Designing a minibinder against a Thermoflavifilum response regulator

The target was the response regulator receiver domain-containing protein from Thermoflavifilum.

Target sequence: MKMILVAEDDPLLLKTLGQVLKKEGYKTLLCENGKKAVEQMANGMPDLLITDLFMPEMDGIQLVTHIRQDLQSHIPILVLSASGEEARVLDAFRLGANDYVTKPFNPRELSLRVRRLLN

Starting binder: SPREAAIIASAQRLFKKLVTDNPDLTDDQKAAGRRLLQVEIDKFLARGGALTTREMNFKVEQIYLLVAN

Structure prediction before any mutation:
């Protein structure tokens, strides 16, 4: 069973992503910010990270950087972006992110990208 | 404002379609959905109506997914 860590500061979206992924058969770790995500990864690396780009304290760019440079991990990273964040999405890819989804998105789009990244 | 009212009305129409009129949801699920929608409307108004219609309807879709599962 694959474990997905989700870093998202909007409580509604975080809970919704947890339910969608759980229904698809994944274990989930739901983190409200990048600091919590880092703490969880210190206890064991997930098989995939989903992270928003804008979060308080430790944003998605910092989280991607930490995973790739500090933890030297190659886990797939899926970025959630808002409209107009194309430059930050490009920065995330330069730092090692693997895919992105623009909000608003539908759960089928998210599920297909997660499945592809885990295969 | 008229813009804010239109965005809320659009969200309420989508909520009616996905939740209120959904025969597969229980009364408890519908009540939970109504509470979540009110929270999102209150946030929208408190923040000066900073969401587009598309963004607010996305909140409604999230509410549906959360209460249906």
């Amino acid at each position: 069973m694959k474990m997905i860590l989700v870093a998202e500061d909007d409580p509604l979206l975080l809970k919704t992503l947890g339910q969608v992924l759980k229904k698809e058969g994944y274990k989930t770790l739901l983190c409200e910010n990048g600091k919590k995500a880092v703490e969880q990864m210190a206890n064991g690396m997930p098989d995939l990270l989903i992270t928003d780009l804008f979060m308080p304290e430790m944003d998605g760019i910092q989280l991607v950087t930490h995973i790739r440079q500090d933890l030297q991990s190659h886990i797939p990273i899926l970025v959630l972006s808002a409209s107009g964040e194309e430059a930050r999405v490009l920065d995330a890819f330069r730092l090692g992110a693997n895919d992105y989804v623009t909000k608003p998105f539908n759960p089928r789009e998210l599920s297909l990208r997660v499945r592809r990244l885990l295969n | 404002s008229p813009r804010e009212a239109a965005i809320i009305a659009s969200a309420q129409r989508l909520f009616k379609k996905l939740v209120t009129d959904n025969p597969d949801l229980t009364d408890d699920q519908k009540a939970a959905g109504r509470r979540l929608l009110q929270v999102e409307i209150d946030k929208f108004l408190a923040r000066g109506g900073a969401l587009t219609t598309r963004e607010m309807n996305f909140k409604v879709e999230q509410i549906y997914l959360l209460v249906a599962n």

All structures and binding effects here were computed, and only experiments could confirm them.

1. We begin in the binder's third helix, where Leu66 rested against the target's Lys15 and Gln19. Replacing Leu66 with Pro was predicted to disfavor binding strongly. No reliable complex emerged, perhaps because proline both shortened the side chain and disturbed the helix.

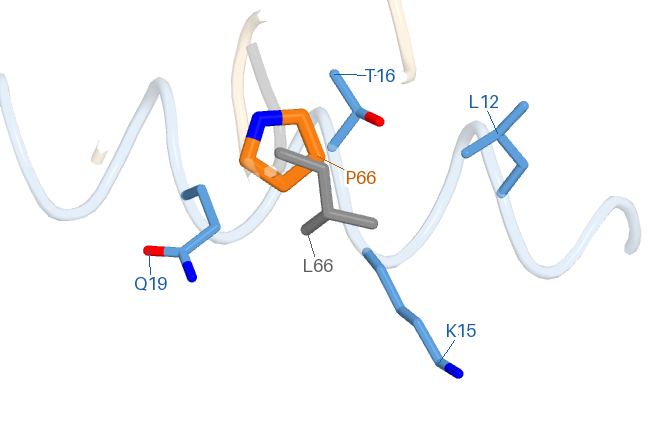
Leu66 to Pro, overlaid on the earlier pose, with the old side chain gray, the new one orange and target residues, including Lys15 and Gln19, blue. In every panel, a dashed line is a polar contact in that particular model; some don't hold up in repeat predictions, and the text doesn't count them.

2. The next variant took the same Leu66 to Ala. This binder was expected to bind far less avidly than the working design, and its placement was uncertain. Alanine suits helices, so the missing leucine bulk was the likely problem.

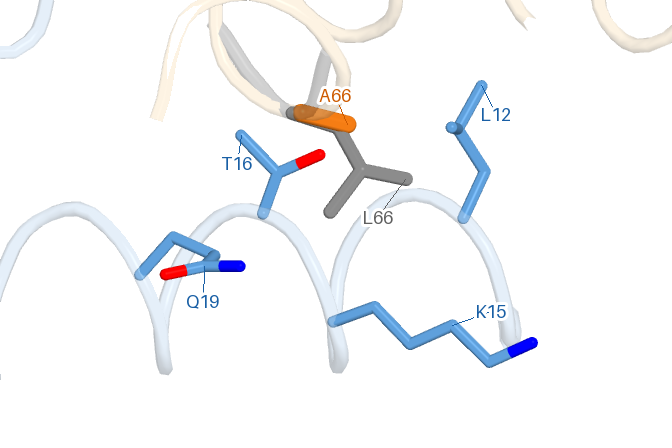
Leu66 to Ala, overlaid on the earlier pose near target Lys15 and Gln19.

3. Binder Phe58, also in helix 3, lay against the target's loop of Lys103, Pro104 and Phe105. Phe58 to Tyr produced much weaker predicted binding. The model found no convincing arrangement, possibly because the added hydroxyl pointed into a nonpolar spot.

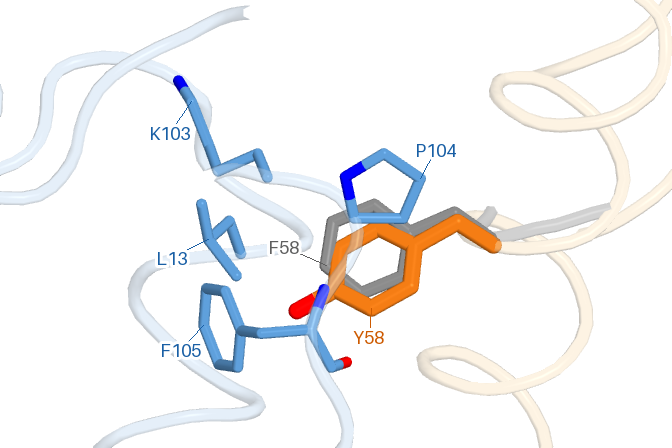
Phe58 to Tyr, overlaid on the earlier pose near target Lys103, Pro104 and Phe105.

4. At the binder's tail, Asn69 hydrogen-bonded to target Lys23. Asn69 to Tyr had an essentially neutral influence on computed binding and was not kept. Tyrosine preserved the bond and leaned on target Gln19 and Lys23, but contact at this edge apparently added little.

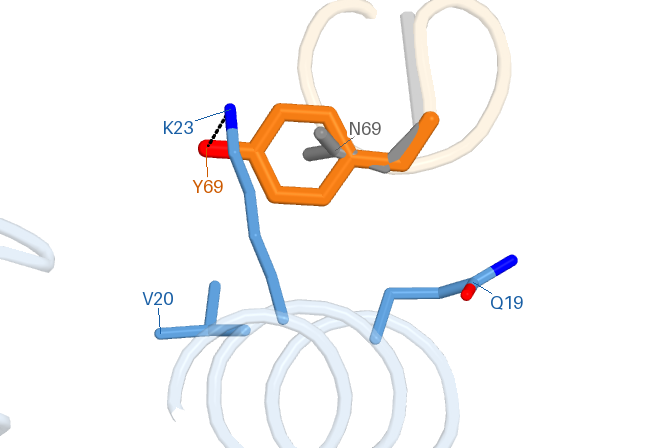
Asn69 to Tyr, with target Gln19, Val20 and Lys23.

5. Back at the target's Lys103 to Phe105 loop, binder Phe58 became Met. The variant was expected to bind much less avidly than the working design. It had no dependable pose, suggesting that a flexible chain could not substitute for a flat ring.

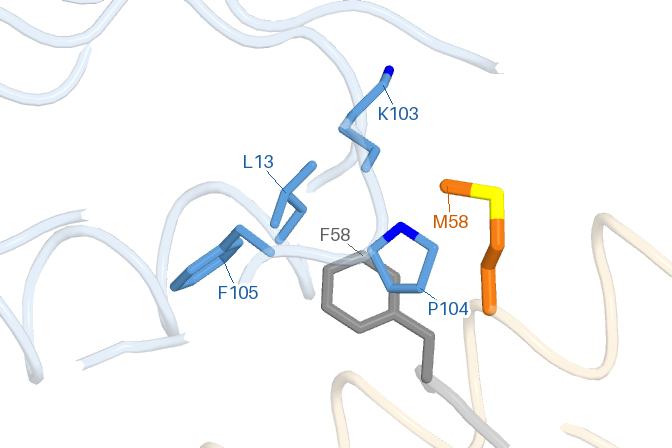
Phe58 to Met, with target Leu13, Lys103, Pro104 and Phe105.

6. Two replacements came together: Phe58 to Trp, against that same loop, and Lys59 to Arg, where the binder's lysine formed a salt bridge with target Asp10 and touched Leu12. The pair produced tighter predicted binding and entered the working design. Trp58 kept the loop contacts, reached target Leu13 and hydrogen-bonded to the backbone of Phe105. Arg59 retained both of lysine's interactions, while binder Gln62 lost a hydrogen bond to the target's Leu13 backbone. Tryptophan's broad ring and NH donor could explain the gain, but neither replacement was tested alone.

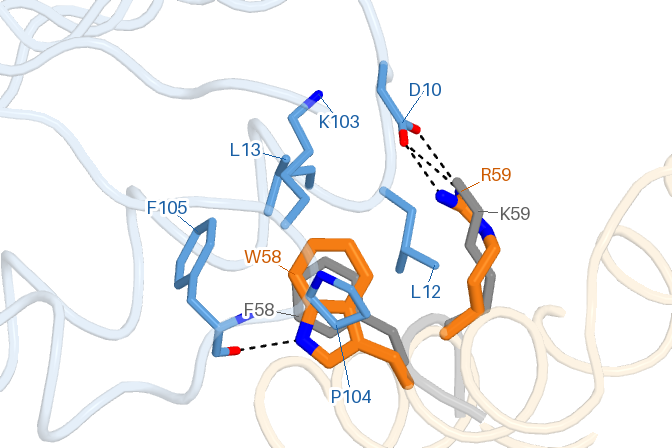
Phe58 to Trp and Lys59 to Arg, with target Asp10, Leu12, Leu13 and Lys103 to Phe105.

7. Glu4, in the binder's first helix, had no lasting contact with the target. Glu4 to Met favored binding in the prediction and was carried forward. Methionine made no steady contact either, so the interface did not explain the improvement.

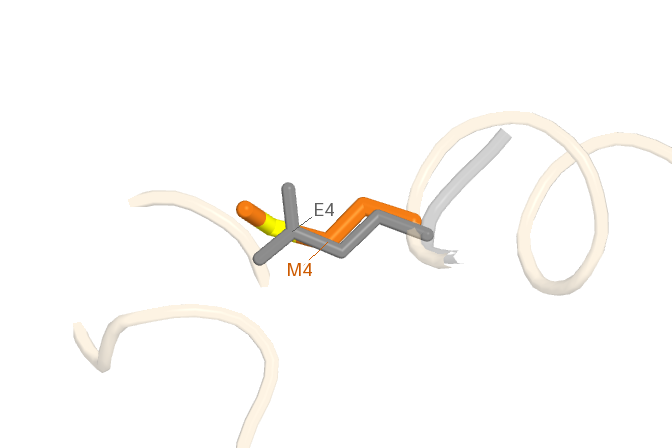
Glu4 to Met, with no target residue near enough to draw.

8. This variant combined Trp58 to Phe, at the target's Leu13 and Phe105, with Leu66 to Tyr, at its Lys15 and Gln19. It was expected to bind far less avidly than the working design, and no trustworthy complex formed. Phenylalanine could not donate tryptophan's hydrogen bond, but it had served in the starting binder, so an ill-fitting Tyr66 may have contributed.

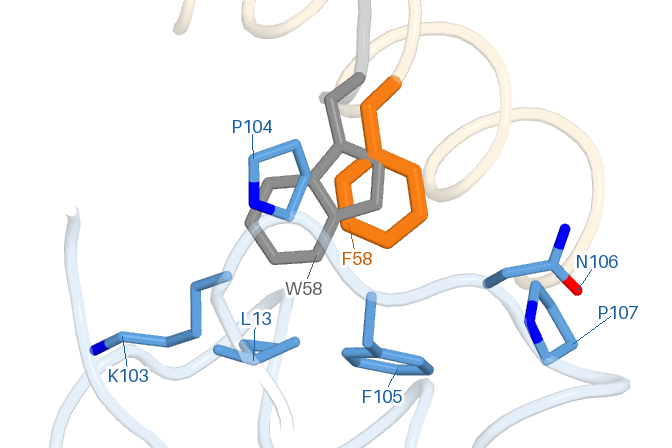
Trp58 to Phe, with target Leu13 and Lys103 to Pro107.

9. Ile63, in the binder's third helix, packed against target Leu12. Ile63 to Phe produced much weaker computed binding. With no reliable pose to inspect, we can only infer that the ring was too bulky beside Leu12.

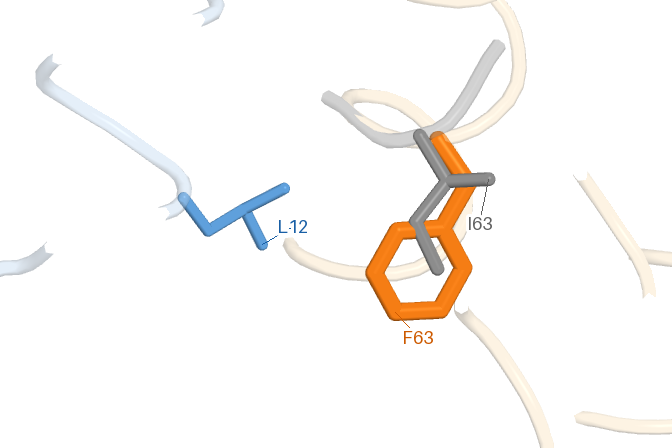
Ile63 to Phe, with target Leu12.

10. Val39, in the binder's second helix, made no persistent target contact. Val39 to Glu was predicted to disfavor binding heavily. Glutamate also stayed clear of the target, leaving the loss unexplained by contacts, although the charge might have unsettled the binder's own fold.

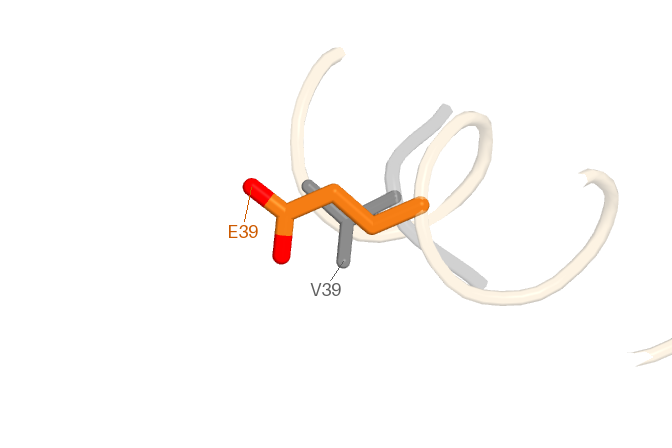
Val39 to Glu, with no target residue within drawing range.

11. Next came Arg59 to Ser together with Asn69 to Arg. Binder Arg59 engaged target Asp10 and Leu12, while Asn69 now only grazed Gln19 and Lys23. This binder was expected to bind much less avidly than the working design. Its pose was unresolved. Serine could not sustain the salt bridge, and Arg69 might have repelled target Lys23, so either could have been responsible.

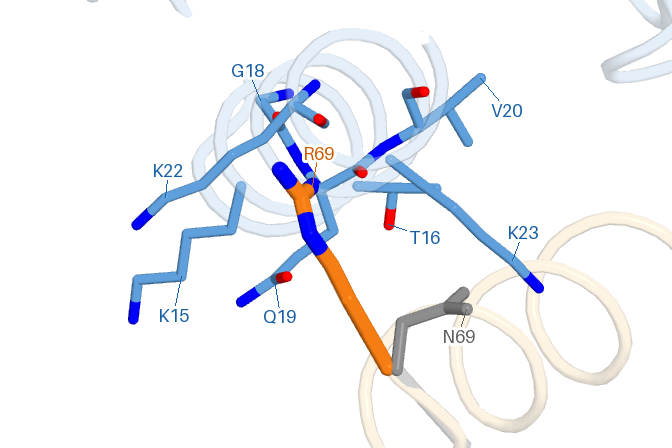
Asn69 to Arg, overlaid on the earlier pose near target Gln19, Lys22 and Lys23.

12. Leu65, in helix 3, sat against target Thr16 and Pro107. Leu65 to Ala, paired with Asn69 to Gln at the lightly touching tail, produced far weaker predicted binding. Ala65 merely brushed target Gln19, while Gln69 packed against and hydrogen-bonded to it. Binder Gln62 lost contact with target Leu13, and binder Glu40 came near the like-charged target Asp10. Lost leucine packing may have let the binder shift, though the two effects were not separated.

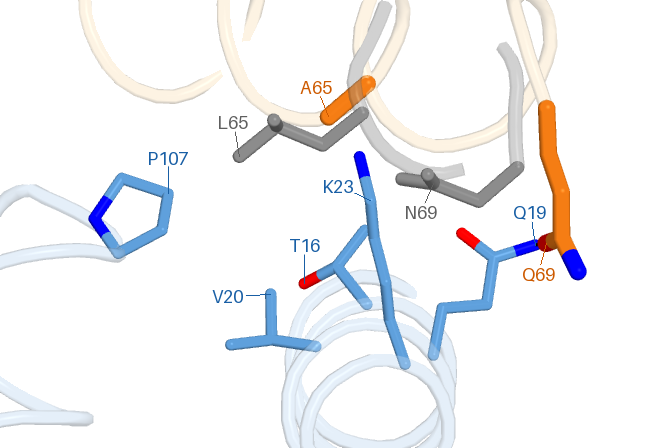
Leu65 to Ala and Asn69 to Gln, with target Thr16, Gln19, Lys23 and Pro107.

13. Binder Glu40, in helix 2, touched target Leu12, and binder Leu66 lay along Lys15 and Gln19. Glu40 to Phe with Leu66 to Glu strongly disfavored modelled binding. No credible complex appeared, even though glutamate might in principle have paired with target Lys15.

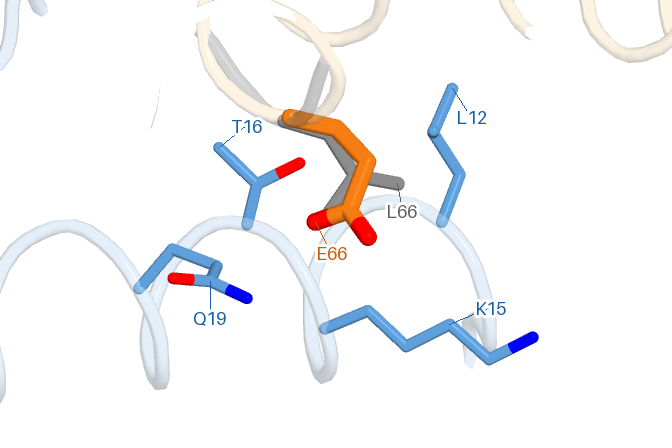
Leu66 to Glu, overlaid on the earlier pose near target Lys15 and Gln19.

14. Glu40 to Phe was then made alone, again beside target Leu12. The variant was expected to bind far less avidly than the working design. It too lacked a clear pose, perhaps through crowding at Leu12. Since this replacement sufficed for the loss, the previous variant said little about Glu66.

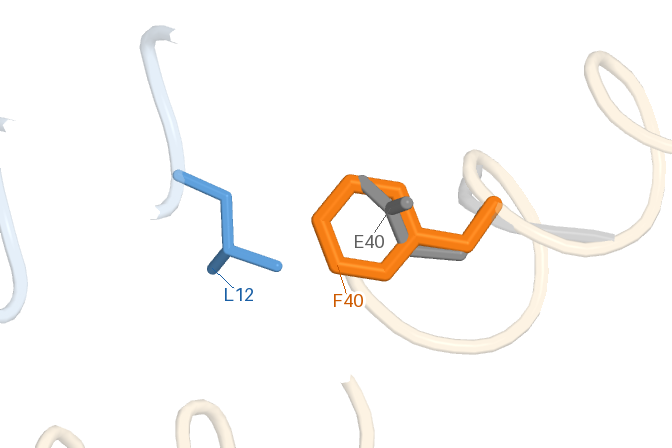
Glu40 to Phe, overlaid on the earlier pose near target Leu12.

15. Gln62, in the binder's third helix, lay among target Leu12, Leu13 and Thr16. Gln62 to Leu produced tighter predicted binding and joined the working design. Leucine touched all three, and its backbone hydrogen-bonded to Thr16. A nonpolar side chain probably suited this greasy patch better than an amide that had already lost its bond to Leu13.

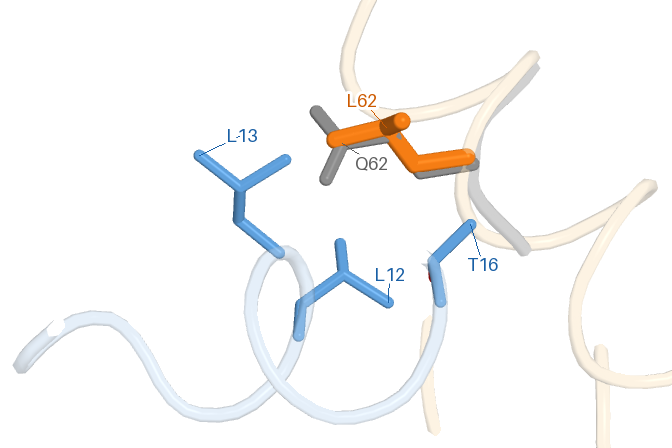
Gln62 to Leu, with target Leu12, Leu13 and Thr16.

16. We return to binder Leu65, against target Thr16 and Pro107. Leu65 to Ser disfavored computed binding. Serine scarcely reached either residue, which suggested, as alanine had, that this position needed nonpolar bulk.

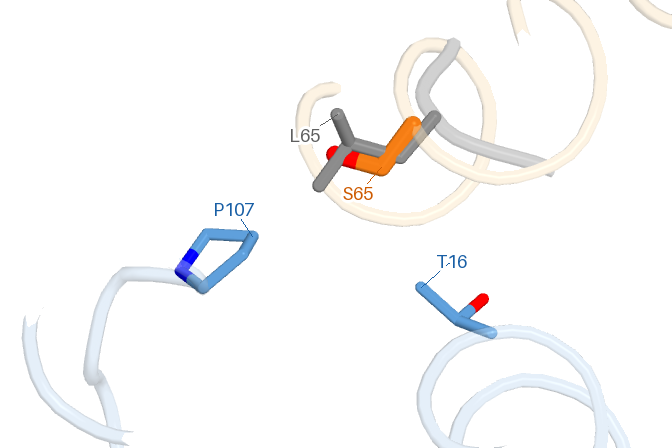
Leu65 to Ser, with target Thr16 and Pro107.

17. Arg54, early in the binder's third helix, leaned on target Pro104. With Arg54 to Phe, the binder was expected to bind about as avidly as the working design, so arginine stayed. The ring made the same contact, implying that packing mattered more here than charge.

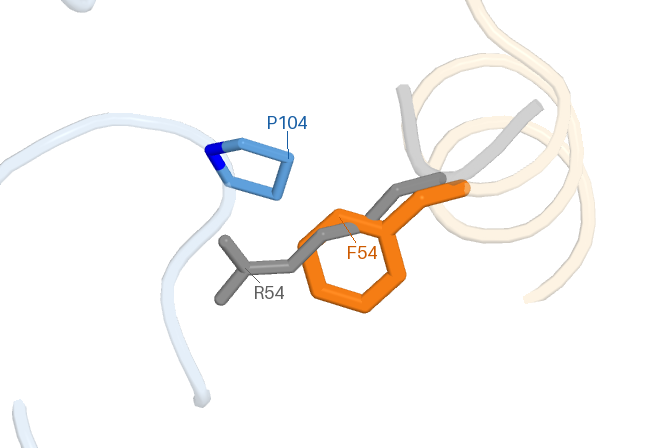
Arg54 to Phe, with target Pro104.

18. Binder Asn69 was once again hydrogen-bonded to target Lys23. Asn69 to Asp left predicted binding essentially unaltered and was not adopted. Aspartate touched Lys23 and formed a salt bridge with it, but water probably competed for such a peripheral pair.

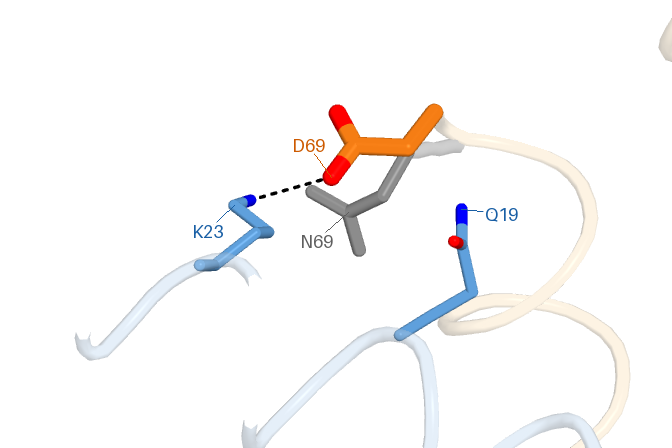
Asn69 to Asp, with target Gln19 and Lys23.

The best design was therefore variant 15, carrying Glu4 to Met, Phe58 to Trp, Lys59 to Arg and Gln62 to Leu. It had a confidently modelled interface and was predicted to bind far better than the starting binder.

Final binder: SPRMAAIIASAQRLFKKLVTDNPDLTDDQKAAGRRLLQVEIDKFLARGGALTTREMNWRVELIYLLVAN

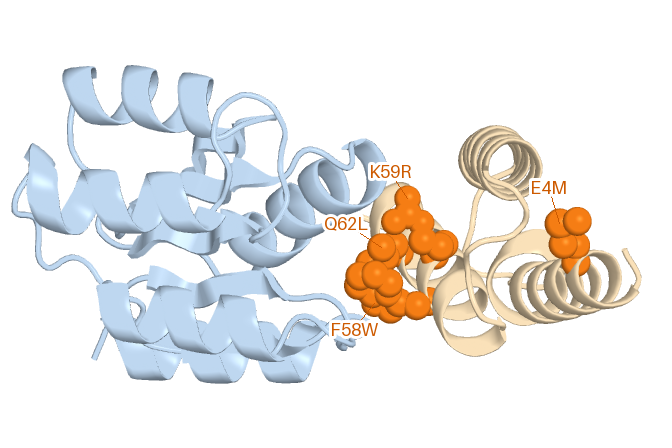
The final complex, with the target pale blue, the binder pale orange and the side chains changed from the start as orange spheres.

So what did this target want? The predictions favored a binder helix laying nonpolar side chains across the target's Leu12, Leu13, Thr16 and Lys103 to Pro107. That meant leucines at binder positions 62, 65 and 66, isoleucine at 63, and an aromatic ring at 58, with phenylalanine workable and tryptophan in the best design. Beside that ring, they favored a long, positive side chain at 59 facing target Asp10.

The predictions argued against tyrosine or methionine at binder position 58, small residues at 65 or 66, proline at 66, and phenylalanine at 40 or 63, beside target Leu12. Positions 54 and 69 tolerated the single replacements tried, without gain. Away from the interface, Met4 was favored and Glu39 was best avoided, for reasons the contacts did not reveal.